User: A proline, flanked by a lysine and a phenylalanine, sits in a loop beside a helix on the response regulatory domain of NtrC, a DNA-binding transcriptional regulator from Bradyrhizobium sp. An antibody Fv is modelled against this site.

The target: SILVADDDTAIRTVLNQALSRAGYEVRLTGNAATLWRWVSQGEGDLVITDVVMPDENAFDLLPRIKKMRPNLPVIVMSAQNTFMTAIRPSERGAYEYLPKPFDLKELITIVGRAL

The starting Fv: VH: EVQLQQSGTVLARPGASVKMSCEASGYTFTDDFIHWLKKRPGQGLEWIGTIFPGNGDTSYNQRFKGKAKLTAVTSTSTAYMELSSLTNEDSAVYYCTRAPAELPTLKLLDYWGQGTTLTVSS VL: DIQMTQTTSSLSASLGDRVTISCRASQDISKFLTWYQQKPDGTVKLLIYYASKLYSGVPSRFSGSGSGTDYSLTISNLEQEDVANYFCQQSLREPLTFGGGTKLEIK

Backbone model:
Amino acid sequence: SILVADDDTAIRTVLNQALSRAGYEVRLTGNAATLWRWVSQGEGDLVITDVVMPDENAFDLLPRIKKMRPNLPVIVMSAQNTFMTAIRPSERGAYEYLPKPFDLKELITIVGRAL
Amino acid sequence: EVQLQQSGTVLARPGASVKMSCEASGYTFTDDFIHWLKKRPGQGLEWIGTIFPGNGDTSYNQRFKGKAKLTAVTSTSTAYMELSSLTNEDSAVYYCTRAPAELPTLKLLDYWGQGTTLTVSS
Amino acid sequence: DIQMTQTTSSLSASLGDRVTISCRASQDISKFLTWYQQKPDGTVKLLIYYASKLYSGVPSRFSGSGSGTDYSLTISNLEQEDVANYFCQQSLREPLTFGGGTKLEIK
Repeated sequence: SILVADDDTAIRTVLNQALSRAGYEVRLTGNAATLWRWVSQGEGDLVITDVVMPDENAFDLLPRIKKMRPNLPVIVMSAQNTFMTAIRPSERGAYEYLPKPFDLKELITIVGRAL
Repeated sequence: EVQLQQSGTVLARPGASVKMSCEASGYTFTDDFIHWLKKRPGQGLEWIGTIFPGNGDTSYNQRFKGKAKLTAVTSTSTAYMELSSLTNEDSAVYYCTRAPAELPTLKLLDYWGQGTTLTVSS
Repeated sequence: DIQMTQTTSSLSASLGDRVTISCRASQDISKFLTWYQQKPDGTVKLLIYYASKLYSGVPSRFSGSGSGTDYSLTISNLEQEDVANYFCQQSLREPLTFGGGTKLEIK
């Protein structure tokens, strides 16, 4: 199953449809708190998350995810490379990166590689 | 050829509700987004919101929550916008537009309806 | 909300001219900028997306540039059919927001 967090309704709608049509089970949320709850309960085989969400910044959330579940793949979506420049170089390999804008082909490719 | 055909001019009184339509043809209606926009004279366009007819998902500009309600009927390939509690501020031209879901981050409004004029007067 | 500003509301030019229309965002929009043309009859066409990419079927005399907060649409070799209102749109964040437009006339 794939856990998706992004506060943009269009992105959640499209990821849900595209990943479901590709055969994946998907759960989607617009906020960081719900994503954290799912991860901490042991749910998900892959996380796809936006850097910027209304309730929590990625600098706090993503390290907690990797500390609790180091083998859980994480794909980070961002329009700006700010997240990558703000984390230490030694930590940058912990995440896959999907820059915006992306098309559905790019999405499916990176998901397949992460799983 | 992609076309969005909007319903005709509406004259309404304050306090009433109006429901306008946007009939799509030339593409698979359930595959892409429909966006709704407001244009008043002398002002720029305002984004009202969007609907994905494939599953009914909606997103609204906070300024239009409670004012606008977006729906879609897939059997007739028609999107609808209902505006409630009308005031003179609702007098405008309203557009429906399509945005392809293949490029979801770009929100490209690539085909536009001809517009529906709403006049609210007492 | 991200404000989009087009400070020039109207512009008059001659056939064959090169004109540039500017659009400024209130914050960095990372090239998530689209240009539209609205003809006098009301029809709207998408011209340029992602700041500089030409939409299918749009003549190559249209081009876009910019980054950060400052963006431009350039029309080379101006033709009579280019008489229209030109406006920009950001798509980085909801709500989608639009510039006020620049009306282009041929003198």

How should I read the comparisons?

Reply: Each variant is compared with the parent, meaning the best design so far. Structures and binding effects alike are model predictions, so experiments might disagree. Numbering runs sequentially along VH, VL and the target.

User: VH F33 packs against target A10, T13 and V14, while VH D57 hydrogen-bonds to target T13. Is binding preserved with F33W plus D57S?

Reply: No, predicted binding is greatly reduced, and no reliable pose emerges. Tryptophan may crowd the helix, or serine may fall short of it, but the paired swaps can't be separated.

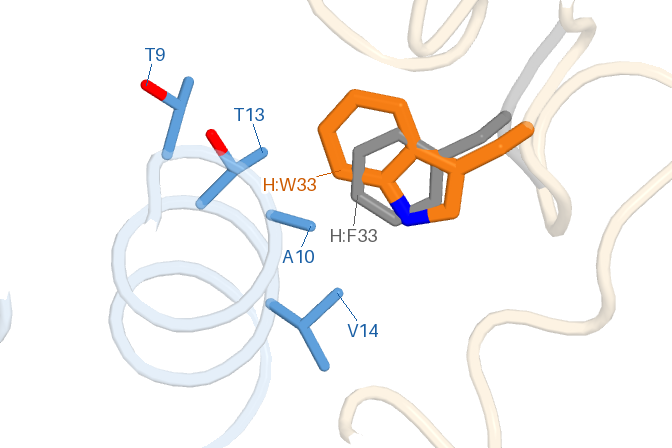
VH F33W beside target T9, A10, T13 and V14, with the old side chain gray, the new one orange and target residues blue. Each close-up shows one of several predicted models, with close polar atoms joined by dashes; the text counts only contacts that most of the models share.

User: VL E94 lies near target D8, another negative charge. Which direction does affinity move with E94D?

Reply: Upward, in the prediction, so this becomes the parent. The aspartate is still close to target D8. A shorter side chain might ease the repulsion, but the contacts don't explain the gain.

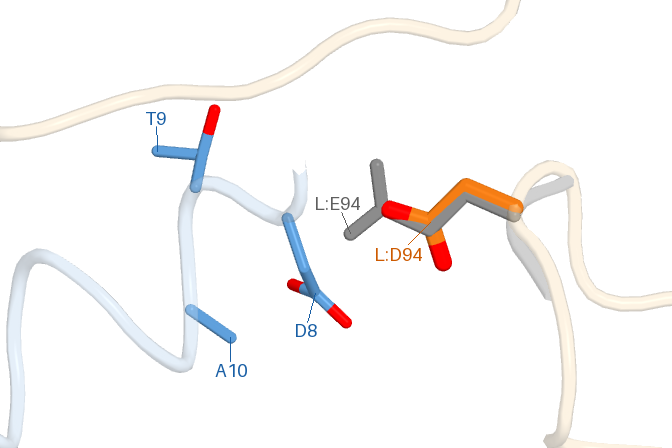
VL E94D with target D8, T9 and A10.

User: VL F32 rests on target K100 and P101. Is F32L favourable or unfavourable?

Reply: Unfavourable, as modelled. Leucine makes no lasting contact, although VH P104 picks up target F102. A flat ring probably covers the proline and the lysine's hydrocarbon stem better than a smaller, branched side chain.

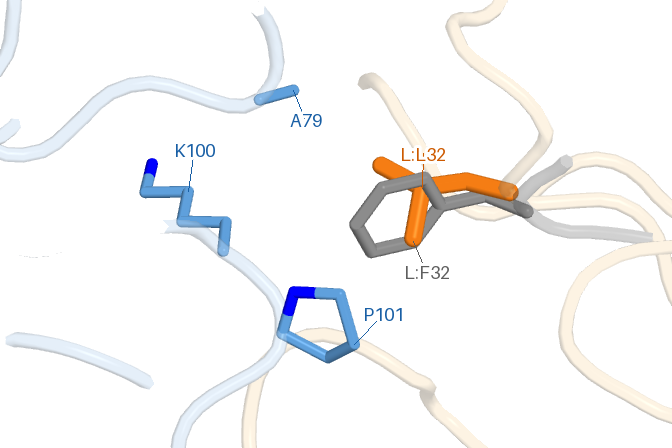
VL F32L with target A79, K100 and P101.

User: Back to VH F33, on target A10, T13 and V14. Does F33I strengthen binding?

Reply: No, predicted binding gets weaker. Isoleucine keeps only target V14. Contacts gained elsewhere, VH D31 with target R21, VH A101 with target V14 and VH P104 with target F102, don't compensate. Branching close to the backbone may limit its reach along the helix.

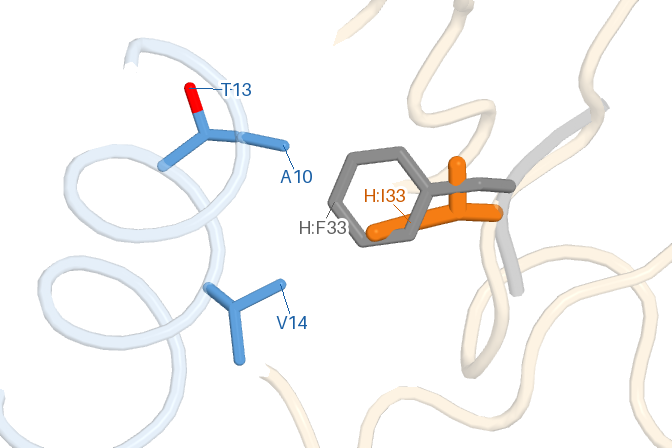
VH F33I with target A10, T13 and V14.

User: VH P104 touches target I11 and V14. Does P104V strengthen the Fv's hold?

Reply: Yes, it is predicted to strengthen binding, and the swap is carried forward. Valine keeps both contacts and adds target A10, while VH E102 gains a hydrogen bond to the backbone of target L104. Valine's methyl groups likely fill this nonpolar patch more fully, and removing the proline ring may let CDR-H3 settle.

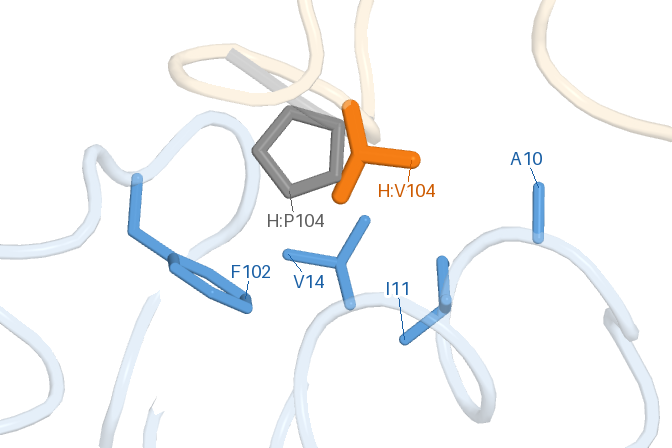
VH P104V with target A10, I11, V14 and F102.

User: VH D57 both touches and hydrogen-bonds to target T13. My colleague thinks D57G binds more poorly than the parent. Is that true?

Reply: Yes, the prediction agrees with your colleague. Glycine has no steady contact with the target. Losing a carboxylate that can accept a hydrogen bond from the threonine's hydroxyl is the likely cost.

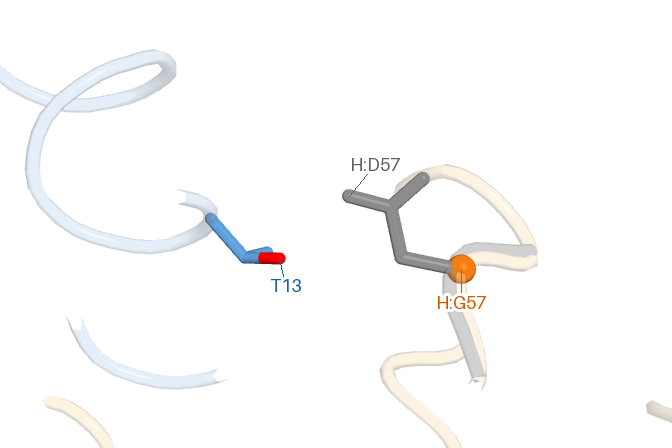
VH D57G with target T13.

User: VH F33 covers target A10, T13 and V14, and VH A101 just grazes target V14 and L104. Is binding preserved with F33L plus A101G?

Reply: Preserved and improved, by prediction, so both swaps join the parent. Leucine holds target A10 and V14 but gives up T13, and glycine still only grazes its neighbours. The backbone of VH T30 now hydrogen-bonds to target Q17, VH D31 forms a salt bridge with target R21, and VH F52 reaches target V14. Less bulk may let the helix sit closer, though neither swap can be credited alone.

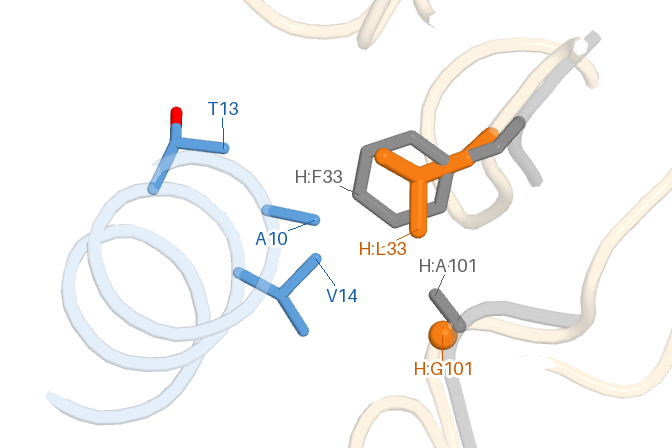
VH F33L and A101G with target A10, T13 and V14.

User: VH L33 now lies against target A10 and V14, and VL D94 is near target D8. Which way does affinity go with L33A plus D94Y?

Reply: Sharply downward in the model, which finds no dependable pose. Alanine could leave a gap against the helix, and tyrosine could be too bulky despite removing a like charge. Either or both may be responsible.

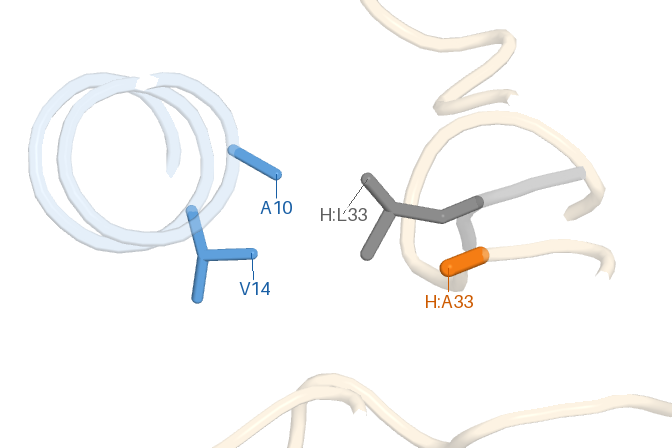
VH L33A with target A10 and V14.

User: In this parent, VL F32 contacts target A79, K100 and P101. State whether F32D is favourable or unfavourable.

Reply: Strongly unfavourable, as computed. Aspartate finds no stable partner, even with a lysine nearby. VL Y50 picks up target K100, but VH T105 loses its hydrogen bond to the backbone of target F102. As with leucine, the missing ring seems to matter, and a charge probably suits this nonpolar packing even less.

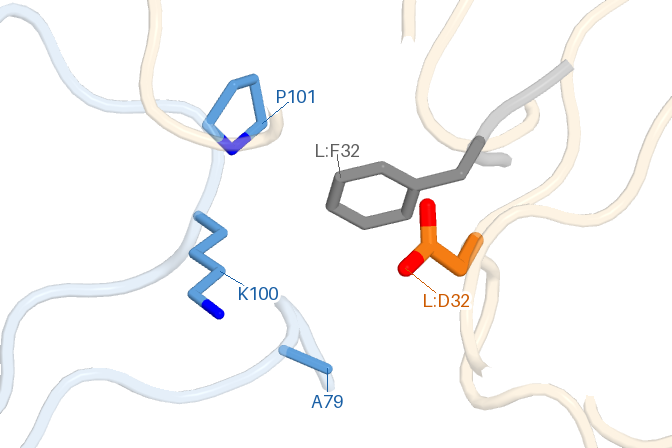
VL F32D with target A79, K100 and P101.

User: VH G54 only brushes target Q17. Does G54N strengthen binding?

Reply: No, predicted binding stays about the same, and the parent keeps glycine. Asparagine does pack against target Q17, but contact with a flexible polar side chain at the rim may be worth little.

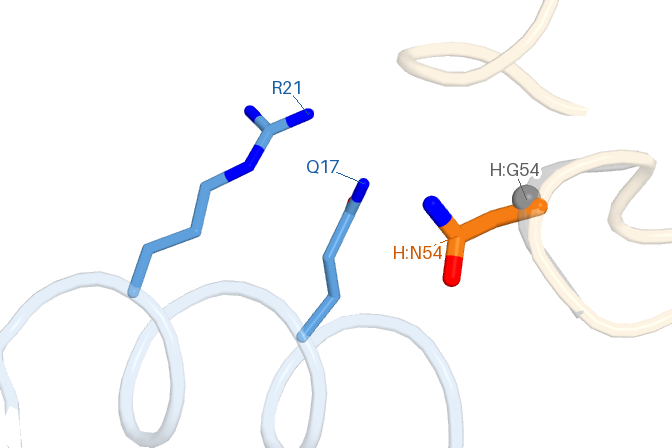
VH G54N with target Q17 and R21.

User: VH V104 nestles against target A10, I11 and V14. Does V104M tighten the Fv's grip?

Reply: No, modelled binding gets much weaker. The pose shifts, methionine has no consistent contact, and VH T105 loses its bond to the backbone of target F102. A space that accepts proline and valine is probably too shallow for a long side chain.

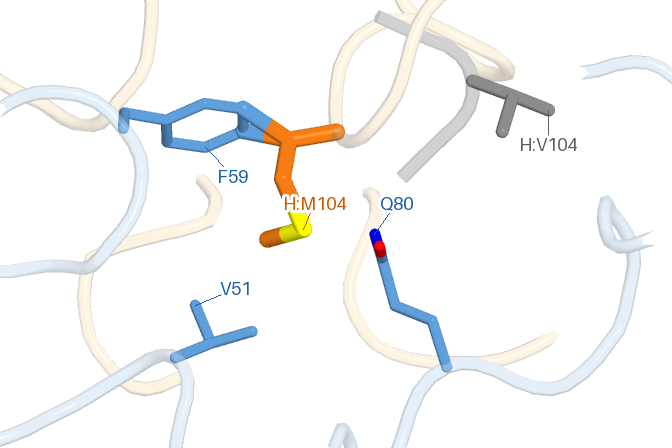
VH V104M with target V51, F59 and Q80, with the old binder laid onto the new pose.

User: VH K107 forms a salt bridge with target D8, and VL Y50 leans on target P101. My colleague expects K107H plus Y50N to bind more poorly than the parent. What's your opinion?

Reply: The prediction sides with your colleague, by a wide margin. Histidine makes a hydrogen bond to target D8 in place of the salt bridge. Asparagine still touches target P101, but VL F32 no longer does. Weaker charge pairing and lost aromatic cover are both plausible causes.

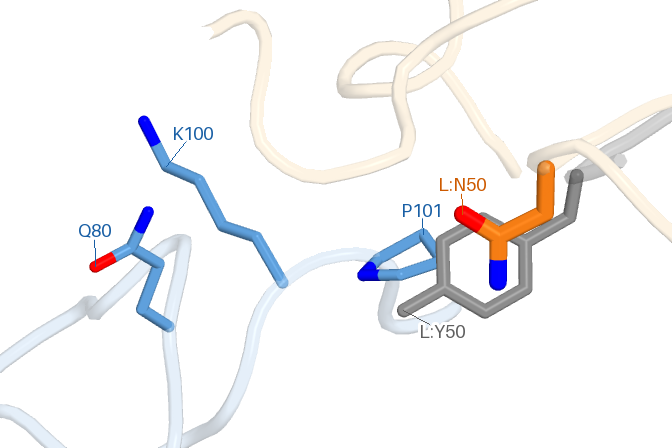
VL Y50N with target Q80, K100 and P101.

User: VH E102 packs against target D103 and L104, despite sharing the aspartate's charge. Both its side chain and its backbone hydrogen-bond to the backbone of target L104. Is binding preserved with E102D?

Reply: No, it is predicted to drop steeply. Aspartate keeps the packing and the side-chain bond and avoids the close like charge, but the backbone-to-backbone bond disappears. VH L103 gains target L15, F102 and L104, while VH L33 loses target A10 and V14, and VH F52 also loses V14. Keeping the bond with a shorter side chain may drag the loop over and lift the Fv off the helix.

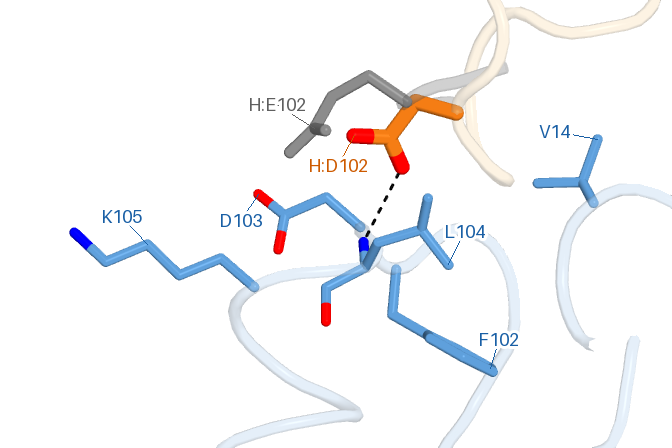
VH E102D with target V14, F102, D103, L104 and K105.

User: VH F52 spans target T13, V14 and Q17, while VH T58 hardly meets target T9. Which direction does affinity move with F52V plus T58S?

Reply: Downward, as predicted. Valine retains only target T13, serine stays marginal, and VH N55 loses its hydrogen bond to target T13. The lost ring is the likelier cause, though it isn't tested alone.

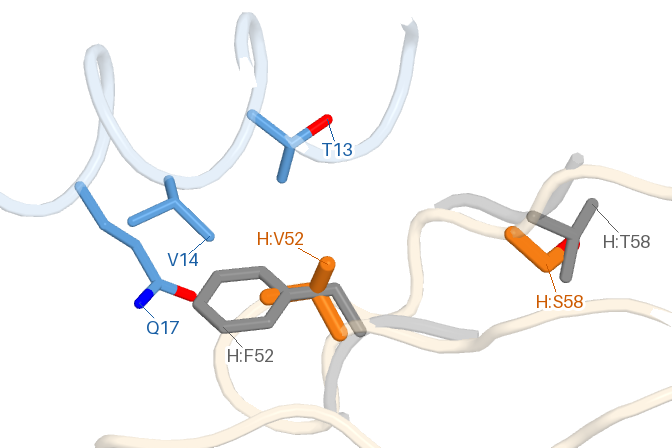
VH F52V and T58S with target T13, V14 and Q17.

User: VH E102 touches target D103 and bonds to the backbone of target L104. VH T105 packs against target I11, K100 and F102 and bonds to the backbone of F102. Is E102G plus T105S favourable or unfavourable?

Reply: Very unfavourable in the model, with no trustworthy pose. Glycine removes a hydrogen-bonding side chain and adds flexibility, while serine lacks threonine's methyl group. Together they may loosen CDR-H3, but their shares are unknown.

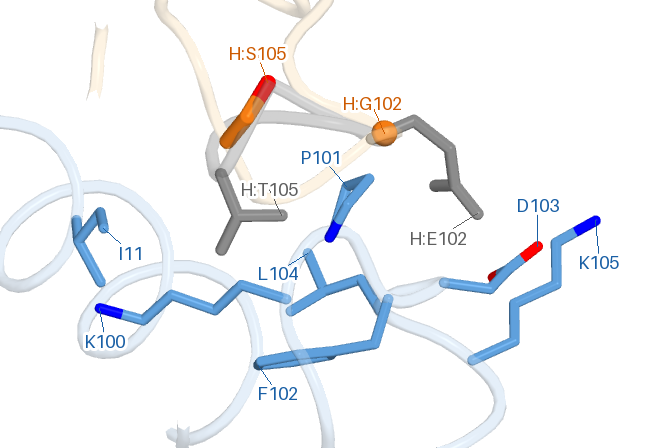
VH E102G and T105S with target I11, K100, P101, F102, D103, L104 and K105.

User: VL S30 skims target A79. Does S30G strengthen binding?

Reply: No, computed binding is about the same, so serine stays. Glycine makes no steady contact, but there was probably little to lose at this edge.

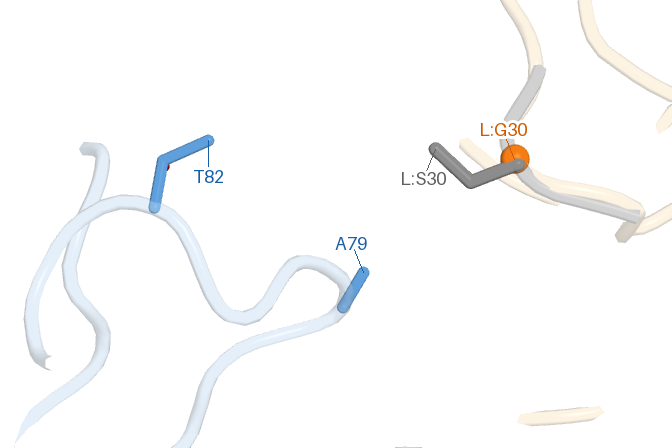
VL S30G with target A79 and T82.

User: VH G101 makes only glancing contact with target V14 and L104. Does G101F strengthen the Fv's hold?

Reply: No, binding is predicted to get far weaker. The ring packs against target V14, Q17, A18 and L104, yet VH T30 loses its bond to target Q17, VH N55 its bond to target T13, and VH F52 its contact with target V14. The ring seems to act as a wedge, making contacts at its neighbours' expense.

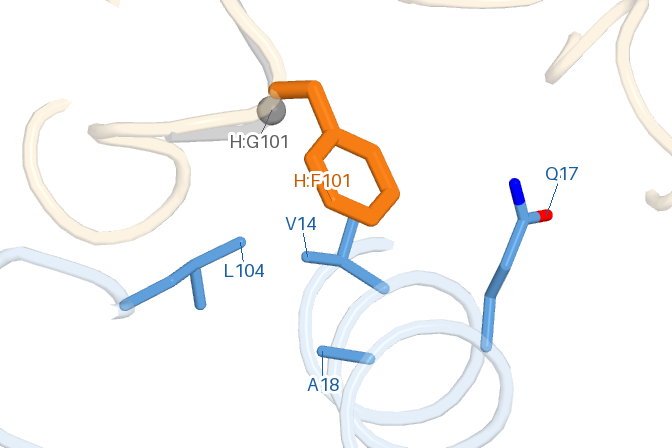
VH G101F with target V14, Q17, A18 and L104.

User: Which design comes out best overall?

Reply: The one carrying VH F33L, A101G and P104V with VL E94D. Its modelled interface is confident, and it is predicted to bind far better than the start.

Its sequence: VH: EVQLQQSGTVLARPGASVKMSCEASGYTFTDDLIHWLKKRPGQGLEWIGTIFPGNGDTSYNQRFKGKAKLTAVTSTSTAYMELSSLTNEDSAVYYCTRAPGELVTLKLLDYWGQGTTLTVSS VL: DIQMTQTTSSLSASLGDRVTISCRASQDISKFLTWYQQKPDGTVKLLIYYASKLYSGVPSRFSGSGSGTDYSLTISNLEQEDVANYFCQQSLRDPLTFGGGTKLEIK

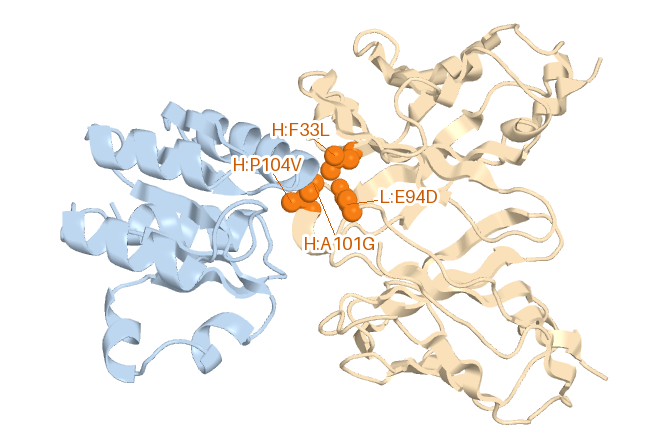
The whole final complex, with the target pale blue, the binder pale orange and side chains that differ from the start as orange spheres.

User: What does this target want from a binder?

Reply: The predictions favour a close, uncrowded fit against the helix bearing target A10, I11 and V14. That means compact valine at VH 104, leucine at VH 33 together with glycine at VH 101, and probably a ring at VH 52. Polar partners line that helix: VH D57 and N55 for target T13, the VH T30 backbone for target Q17, and VH D31 for target R21.

Along the target's loop, they favour an aromatic VL 32 over K100 and P101, and glutamate's full length at VH 102 to reach the backbone of target L104. VH T105 against target F102, VL Y50 on target P101 and VH K107 opposite target D8 look worth keeping, though each is changed only in a pair. Aspartate is preferred to glutamate at VL 94, while VH 54 and VL 30 tolerate the swaps tried.

They argue against bulk at VH 101 or 104, shortening VH 102, stripping the side chain from VH 57, and replacing the ring at VL 32, especially with a negative charge.